# Nanobody design against a bacterial NUDIX domain-containing protein

Target, a bacterial NUDIX domain-containing protein: MFKLGAFAIIFDEHGSVLLCHRRDFDAWNLPGGGIENGELPTEAVIREVKEETGLEVDVERLVGVYGKTDKDQLVFSFICCPIGGILSATDESSECQYFSIEEIPINTISIHVERIHDALKSTTQPIFRRQG

Starting nanobody, numbered sequentially along the chain: QVQLQESGGGLVQPGGSLRLSCAASGFTSDIDYMSWVRQAPGEGREWVSSIKVSDGSTYYDDSVKGRFTIARDNVKNTLYLLMDSLKSDDTAVYYCTTLDENDLRGPRGTVWGQGTQVTVSS

In silico complex, binder last:
Amino acid sequence: MFKLGAFAIIFDEHGSVLLCHRRDFDAWNLPGGGIENGELPTEAVIREVKEETGLEVDVERLVGVYGKTDKDQLVFSFICCPIGGILSATDESSECQYFSIEEIPINTISIHVERIHDALKSTTQPIFRRQG
Amino acid sequence: QVQLQESGGGLVQPGGSLRLSCAASGFTSDIDYMSWVRQAPGEGREWVSSIKVSDGSTYYDDSVKGRFTIARDNVKNTLYLLMDSLKSDDTAVYYCTTLDENDLRGPRGTVWGQGTQVTVSS
């Protein structure tokens, strides 16, 4: 059975991209996660962004649909724009933070970095790509 | 479903060495990383090290870099953490875990082992 996911690429006014730090290891990734039963990918990404970052977003554009080598996974990556909410930080450190493209941490999940670069090359047509 | 069992902890003096093992059963192709995470009494869980399953790339927290080595035996599906130059600050329960890069496991979340105690005391 294929697992489905939806991920958001959110740029600020300076062109920096929002990343979130995982709790289960020292890595940054795009906000997102699994699509639940009965959800469209656009609904899932909106829900995941709110849950992980506190931001309320609209989906602006589908960047691509990504498979993964030797895995039954498909993920949808969207450019999203904030329409409300406040990005939350903890007392210890920010779990979600904007990074300029040149300063994306080296410990960012590599397949998510590829999606960011796909978004930066962006055309009006979504990309269909196998990663991994 | 993957099941994880840590072992190899113990009591050691500062400057000593230990090798931790994590036996994995039910290992699946959807696992992207294996990691060591530790928890000291009264503290939150702290990431230690990870290895990427597909290419063997290794990652370390700055506090352990140069002292700890993560390794994986692909045949036995066993994760190791070789710990050298141990300090009192390394005292903790060490857990291994597995991760999917897209975190698509639904409500199950991260799979954790039972942990193995490492105590560094003079």
């Amino acid at each position: 059975m294929f697992k489905l996911g939806a991920f958001a690429i959110i740029f600020d006014e300076h062109g920096s991209v929002l990343l979130c730090h995982r709790r289960d290891f020292d890595a940054w990734n795009l906000p997102g996660g699994g699509i639940e039963n009965g959800e469209l990918p656009t609904e899932a990404v909106i829900r995941e962004v709110k849950e992980e970052t506190g931001l309320e977003v609209d989906v602006e554009r589908l960047v691509g649909v990504y498979g993964k080598t030797d895995k039954d996974q498909l993920v949808f990556s969207f450019i999203c724009c904030p329409i409300g909410g406040i990005l939350s930080a903890t007392d210890e450190s920010s779990e979600c933070q904007y990074f300029s493209i040149e300063e994306i941490p080296i410990n960012t999940i590599s397949i998510h970095v590829e999606r960011i670069h796909d978004a930066l090359k962006s055309t009006t047509q979504p990309i269909f790509r196998r990663q991994g | 479903q993957v099941q994880l069992q840590e072992s190899g902890g113990g009591l050691v003096q500062p400057g000593g060495s230990l090798r931790l093992s994590c036996a994995a059963s039910g290992f699946t192709s959807d696992i992207d990383y294996m990691s060591w995470v530790r928890q000291a009494p009264g503290e939150g869980r702290e990431w230690v090290s990870s290895i990427k399953v597909s290419d063997g790339s290794t990652y370390y927290d700055d506090s352990v870099k140069g002292r700890f080595t993560i390794a994986r035996d692909n045949v036995k599906n066993t994760l190791y953490l070789l710990m050298d130059s141990l300090k009192s600050d390394d005292t903790a329960v060490y857990y291994c875990t597995t991760l999917d890069e897209n975190d698509l496991r639904g409500p199950r979340g991260t799979v954790w082992g039972q942990g193995t105690q490492v105590t560094v005391s003079s």

All structures and binding changes here are computed predictions, not experimental observations.

1. Asp32→Tyr, in the binder's CDR1, ranks worse than the starting design, which remains the incumbent. The aspartate forms salt bridges with target Lys68 and Lys71. The tyrosine variant cannot be placed reliably on the target, so its contacts are unknown, but the loss of a negative charge beside these lysines is a likely cost.

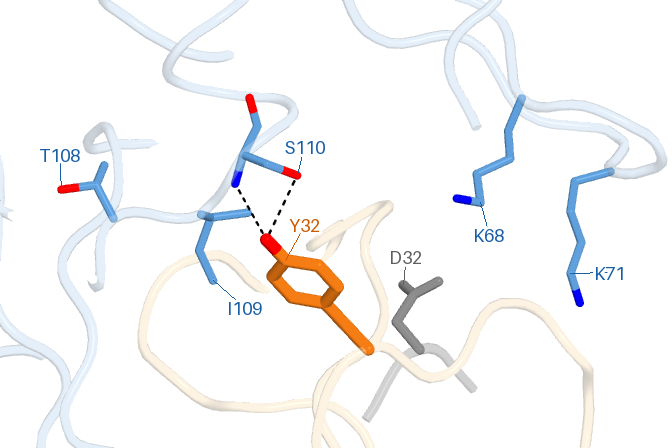
Asp32→Tyr near target Lys68 and Lys71, with the old side chain in gray, the new one in orange and target residues in blue. Here and below, any dashes link polar atoms that lie close in one sampled model; a bond that most other predictions lack is treated as absent in the text.

2. Ser29→Gln in CDR1 and Asp100→Gln in CDR3 together score below the incumbent and are dropped. Ser29 hydrogen-bonds through its backbone to target Lys71, while Asp100 only grazes target Gln73. The variant has no dependable binding arrangement, and neither swap can be singled out as the cause.

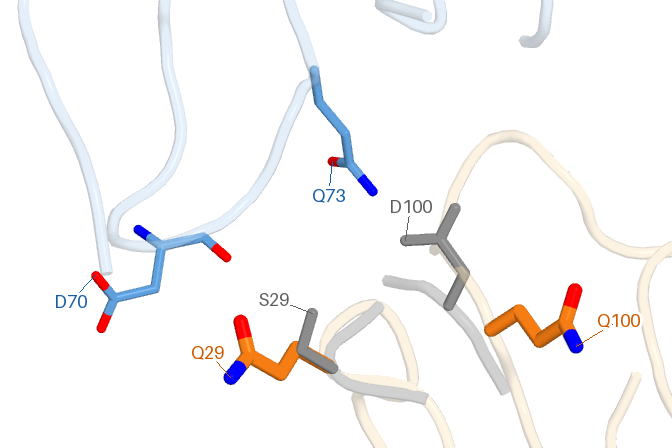
Ser29→Gln and Asp100→Gln, with the variant laid onto the earlier pose beside target Asp70 and Gln73.

3. Ser35→Asp in CDR1 leaves predicted affinity about the same. The serine lightly brushes target Asp24 and Phe25, whereas the aspartate rests against Phe25. Nearby, binder Asp30 gains packing against target Lys3, and the backbone of binder Ile31 gains a hydrogen bond to target Lys71. These additions bring no clear benefit, and the swap is not kept.

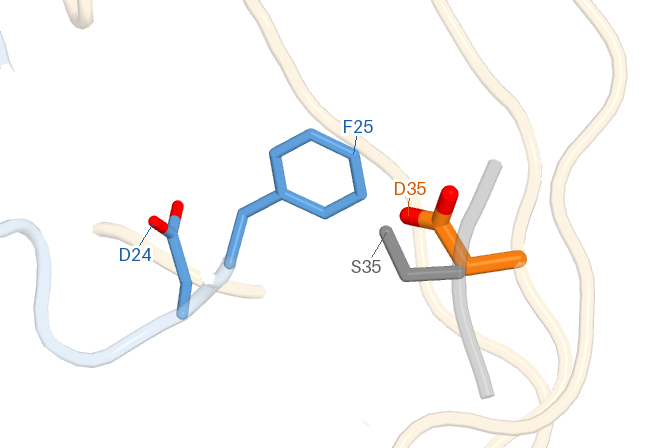
Ser35→Asp beside target Asp24 and Phe25.

4. Asp103→Asn and Arg108→Asn, both in CDR3, are predicted to strengthen binding, and the variant becomes the incumbent. Asp103 only skims target Arg22, Gly33 and Gly34, and Arg108 has no consistent partner. Asn103 lies against target Phe7 and hydrogen-bonds to Arg22 and the backbone of Gly32. Asn108 hydrogen-bonds through its backbone to target Arg22, and it both packs against target Glu92 and bonds to that residue's backbone. Binder Thr110 also gains a hydrogen bond to Arg22. Neutral amides, which can donate as well as accept hydrogen bonds, seem to suit this polar patch, though the step does not separate the two swaps.

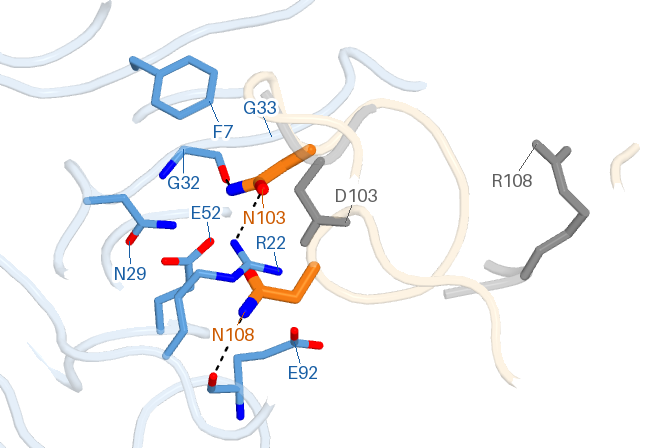
Asp103→Asn and Arg108→Asn among target Phe7, Arg22, Gly32 and Glu92.

5. With Asp32→Gly in CDR1, predicted affinity is far lower, so the aspartate stays. In the incumbent it forms a salt bridge with target Lys68. Glycine removes the charged side chain and can make a loop more flexible. Either effect could contribute, but the modelled complex is too uncertain to show what replaces the contact.

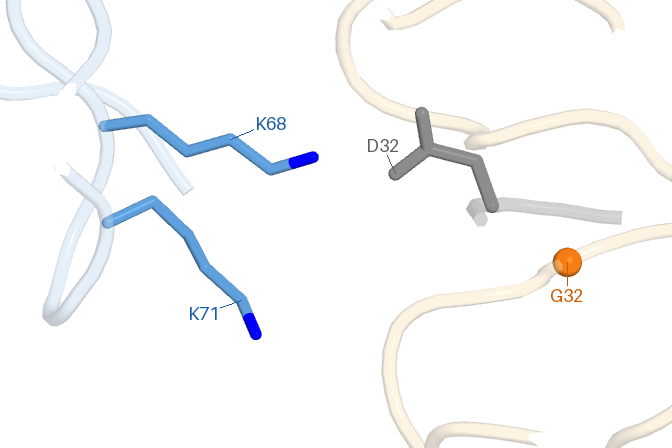
Asp32→Gly beside target Lys68 and Lys71.

6. Thr110→Glu in CDR3 ranks worse and is set aside. The threonine hydrogen-bonds to target Arg22 and Asp24 and sits against Asp24. Glutamate makes a salt bridge with Arg22 but also brings its negative charge close to Asp24. Meanwhile, binder Asn103 leaves target Phe7, and binder Asn108 loses its hydrogen bonds to target Arg22 and Glu92. Where opposite target charges lie side by side, a small neutral hydroxyl probably serves both better than an acid can.

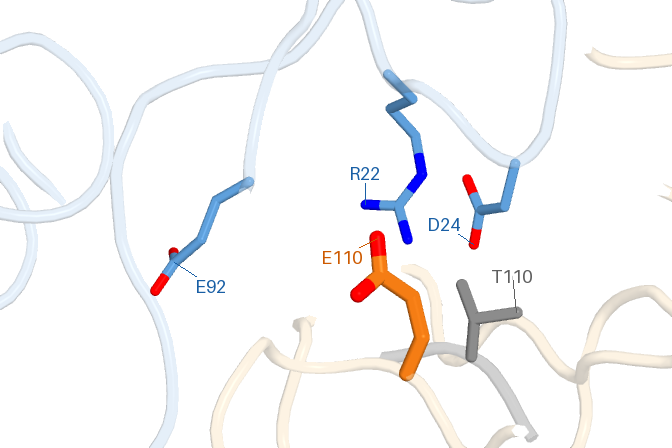
Thr110→Glu with target Arg22, Asp24 and Glu92.

7. Tyr33→Phe in CDR1, combined with the reversion Asn108→Arg in CDR3, scores far below the incumbent, and neither is kept. Either ring at position 33 packs against target Phe25. Arg108 still touches target Glu92 but lacks the asparagine's hydrogen bonds to Arg22 and Glu92. Binder Asn103 loses target Phe7 and Arg22, and binder Asn102 takes up contact with Phe7. The disrupted CDR3 network is a plausible cause, although the missing tyrosine hydroxyl cannot be excluded.

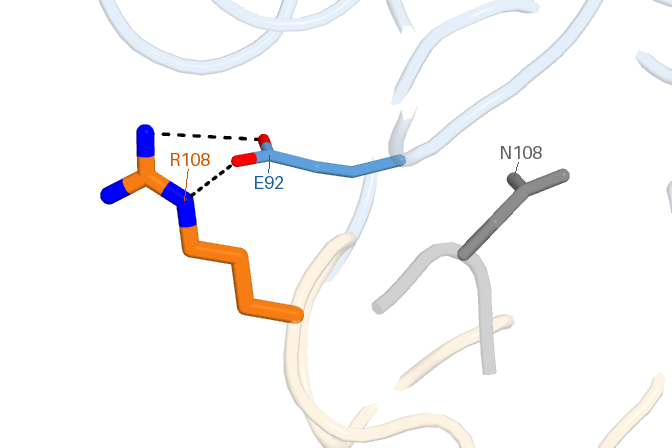
Asn108→Arg near target Glu92, with the old binder laid onto the new pose.

8. Leu104→Phe in CDR3 is predicted to weaken binding, and the incumbent stands. Leucine packs against target Lys3 and Gln73. The larger ring keeps those partners and also reaches target Leu4, Gly5 and Val75, while binder Asp30 gains contact with Lys3. However, the hydrogen bonds from binder Asn108 to the target's Glu92 backbone and from binder Thr110 to target Arg22 disappear. Extra bulk here may come at the expense of the rest of the loop's fit.

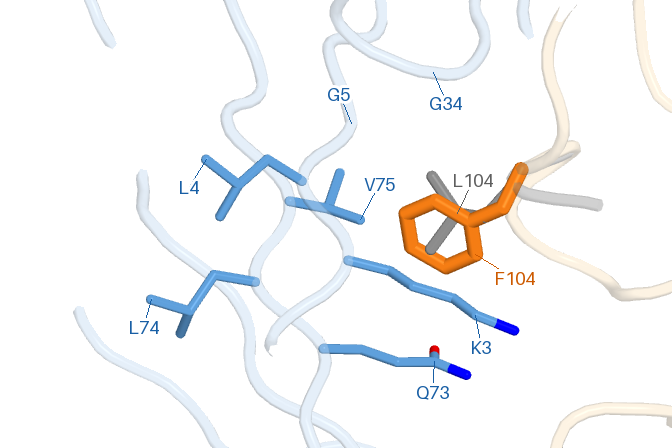
Leu104→Phe among target Lys3, Leu4, Gly5, Gln73 and Val75.

9. Glu101→Tyr and Pro107→Leu, both in CDR3, rank about level with the incumbent, which is retained. Glu101 forms a salt bridge with target Lys68, packs against Ile109 and Ile111, and hydrogen-bonds through its backbone to His112. Tyr101 instead leans on target Lys68 and Lys71. Pro107 scarcely reaches target Glu92, whereas Leu107 meets target Lys3 and Phe7. The binder adopts a different pose, so the tie says little about either swap in the original arrangement.

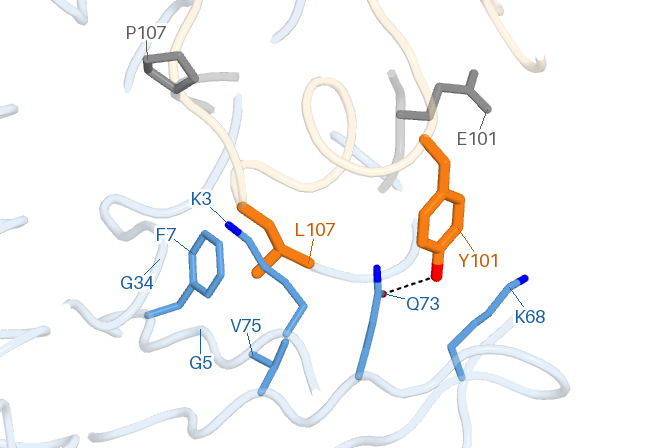
Glu101→Tyr and Pro107→Leu near target Lys3, Phe7 and Lys68, with the old binder laid onto the new pose.

10. The CDR3 pair Leu104→Ser and Pro107→Lys ranks far worse and is discarded. Ser104 gives up the leucine's packing against target Lys3 and Gln73 for hydrogen bonds to target Arg22. Lys107, like the proline, stays marginal, just reaching target Glu51 and Glu92. As the pose shifts, binder Asp100 and Arg105 gain hydrogen bonds to target Gln73 and Asn29 respectively, but Arg105 also nears the like-charged Arg22. Binder Asn103 loses target Phe7, Arg22 and Gly32. The leucine may help hold the loop in register, though the lysine could share the blame.

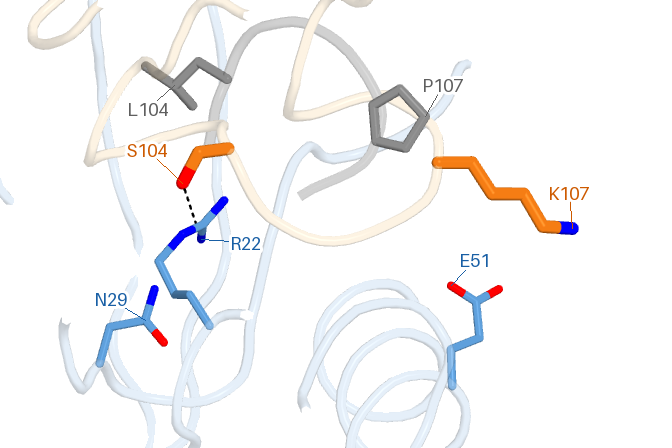
Leu104→Ser and Pro107→Lys near target Arg22, Asn29 and Glu51, with the old binder laid onto the new pose.

11. Asn102→Tyr with Leu104→Ile, again in CDR3, gives much lower predicted affinity and is not carried forward. In the incumbent, Asn102 hydrogen-bonds to target Gln73 and Arg115 and touches Val75, while Leu104 rests on target Lys3 and Gln73. No trustworthy pose emerges for the variant. A bulky ring in place of a small amide could spoil the fit, as could isoleucine's branching near the backbone.

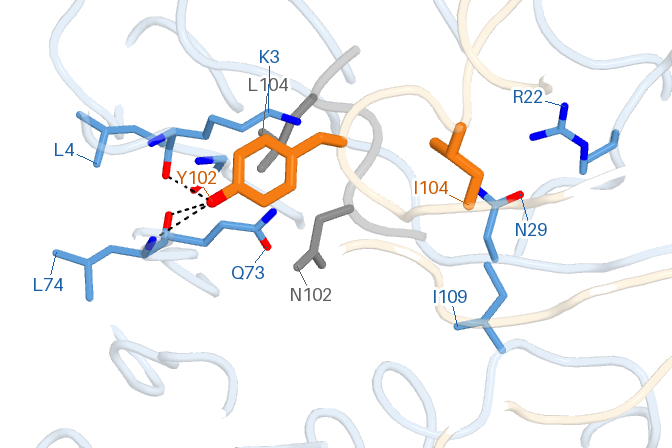
Asn102→Tyr and Leu104→Ile with target Lys3, Arg22, Gln73 and Ile109.

12. Leu104→His, alone in CDR3, scores below the incumbent, so leucine stays. The pose shifts, and histidine lies against target Phe7 and Arg22 instead of Lys3 and Gln73. Binder Arg105 gains packing with target Glu52 and Glu92 and a salt bridge to the latter. In exchange, binder Glu101 loses target Ile111, and binder Asn103 loses Phe7 and Arg22. As with phenylalanine, a ring at this position appears to unsettle contacts elsewhere in the loop.

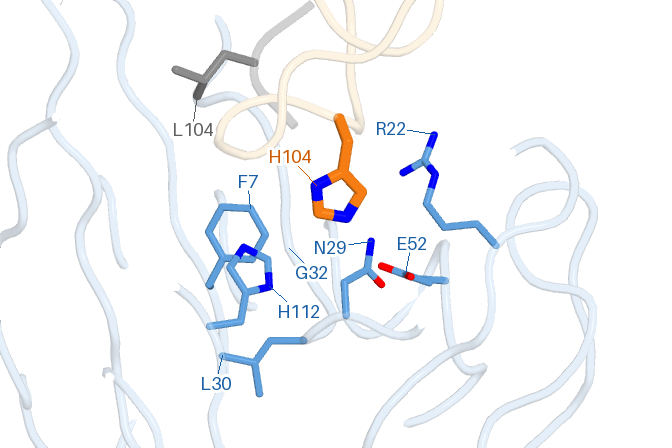
Leu104→His near target Phe7, Arg22 and Glu52, with the old binder laid onto the new pose.

13. Leu99→Phe in CDR3 ranks better and joins Asn103 and Asn108 in the new incumbent. Leucine packs against target Arg22 and Phe25, and phenylalanine keeps both while extending to Asp24. Binder Ser35 gains a hydrogen bond to the backbone of Asp24, although binder Trp112 loses its contact with that residue. A broad, flat, nonpolar ring probably covers this stretch of the target more fully than leucine does.

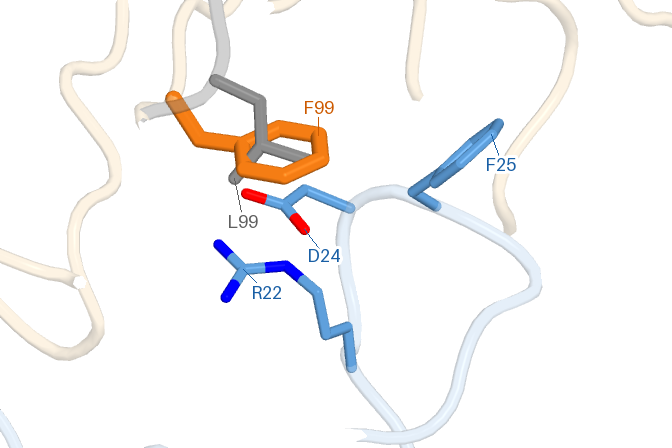
Leu99→Phe beside target Arg22, Asp24 and Phe25.

14. Asp32→Trp in CDR1 is predicted to weaken binding greatly and is rejected. The salt bridge to target Lys68 is gone, and the indole finds no lasting partner. The effect reaches CDR3, where binder Asn103 loses its packing against target Phe7 and its hydrogen bonds to the backbone of Gly32 and Gly34. Tyrosine, glycine and tryptophan all fare poorly here, which points to the missing charge more than to size.

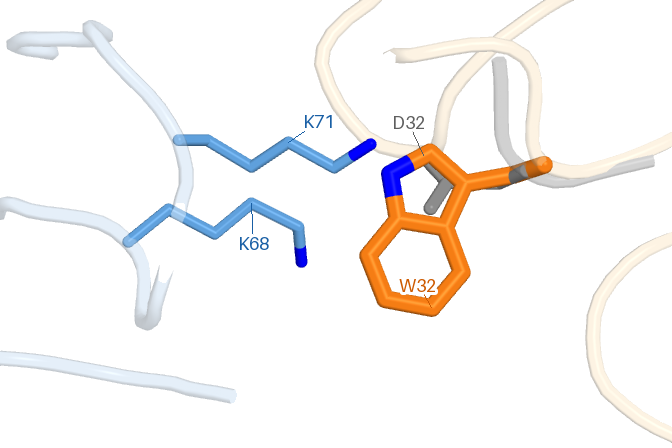
Asp32→Trp beside target Lys68 and Lys71.

15. Predicted affinity is lower with Asp30→Tyr in CDR1, and the incumbent is unchanged. At this stage the aspartate makes only glancing contact with target Lys3, Lys71 and Gln73, and the tyrosine is similarly peripheral to Lys71 and Gln73. Direct contacts do not explain the result, though longer-range attraction between the acid and the lysines may matter.

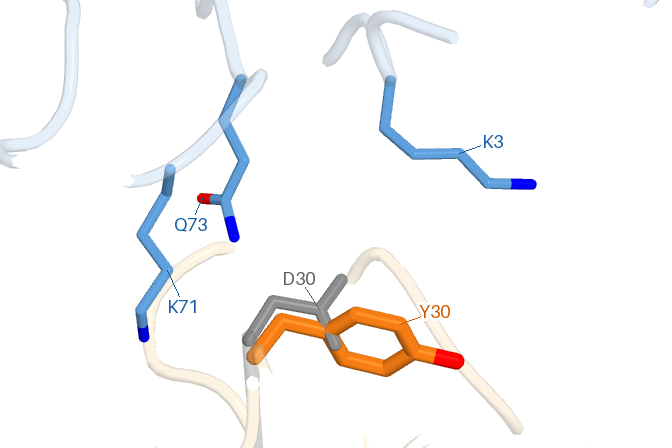
Asp30→Tyr near target Lys3, Lys71 and Gln73.

16. Phe99→Tyr in CDR3 scores far below the incumbent, so phenylalanine is kept. The ring still meets target Arg22 and Phe25 but trades Asp24 for Ile109. Binder Tyr59 loses target Phe25, and binder Asn103 leaves target Phe7 and Arg22 while gaining Gly33. A salt bridge from binder Asp30 to target Lys3 and renewed packing of binder Trp112 against Asp24 do not compensate. Since only a hydroxyl is added, the site seems to tolerate extra length or polarity at the ring's tip poorly.

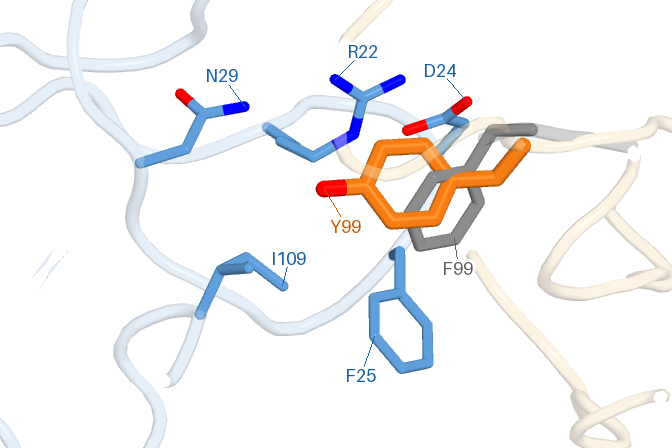
Phe99→Tyr among target Arg22, Asp24, Phe25 and Ile109.

17. Arg105→Gln in CDR3 ranks far worse and is not adopted. The arginine sits near the like-charged target Lys3, and glutamine removes that apparent repulsion while hardly contacting the lysine. Yet binder Trp47 loses target Asp26, and binder Ser50 and Tyr59 lose target Phe25. The local contacts do not account for the drop. Arginine may support a loop shape that seats the rest of the binder.

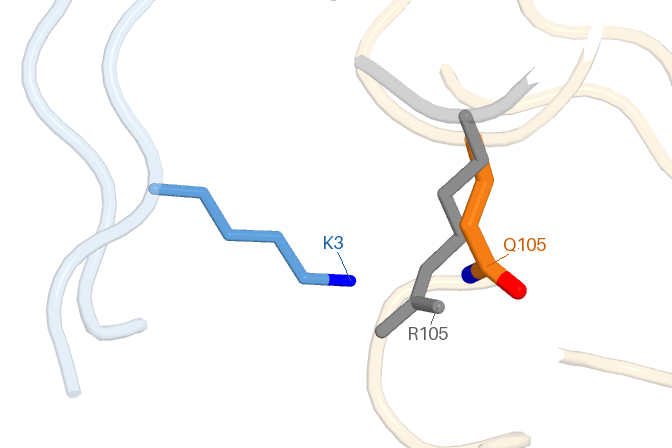
Arg105→Gln beside target Lys3.

The best design overall is the incumbent from step 13, carrying Leu99→Phe, Asp103→Asn and Arg108→Asn. It ranks far better than the start, and its interface is predicted with confidence.

Final sequence: QVQLQESGGGLVQPGGSLRLSCAASGFTSDIDYMSWVRQAPGEGREWVSSIKVSDGSTYYDDSVKGRFTIARDNVKNTLYLLMDSLKSDDTAVYYCTTFDENNLRGPNGTVWGQGTQVTVSS

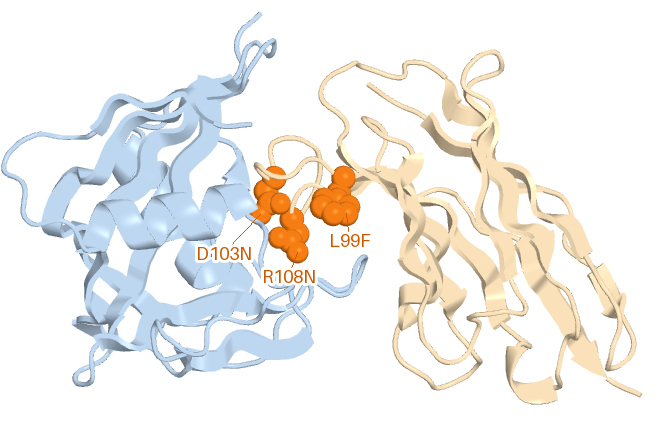
The whole final complex, with the target in pale blue, the binder in pale orange and the side chains that differ from the start as orange spheres.

The predictions favor a binder that covers target Arg22, Asp24 and Phe25 with nonpolar packing and neutral hydrogen-bonding groups. At binder position 99, phenylalanine does better than leucine and much better than tyrosine. Binder Tyr33, Ser50 and Tyr59 join framework Trp47 around Phe25, and framework Val37 meets Asp24, though none is tested alone. Asparagines at binder positions 103 and 108, favored as a pair, link Arg22 with the target backbone at Gly32, Gly34 and Glu92. At binder position 110, threonine is preferred to an acid that approaches Asp24.

Toward target Lys68 and Lys71, the predictions favor keeping the binder's acids, above all Asp32 and also the more peripheral Asp30. Binder Glu101 likewise pairs with Lys68, and binder Asn102 bridges target Gln73 and Arg115, but neither role is isolated. Binder position 104 does best with leucine against target Lys3 and Gln73, and position 105 with arginine despite the nearby positive charge. The changes to avoid are removing those CDR1 acids, adding a hydroxyl to Phe99, putting a ring at 104, exchanging Arg105 for glutamine, and gaining local contacts at the cost of the hydrogen bonds around target Arg22.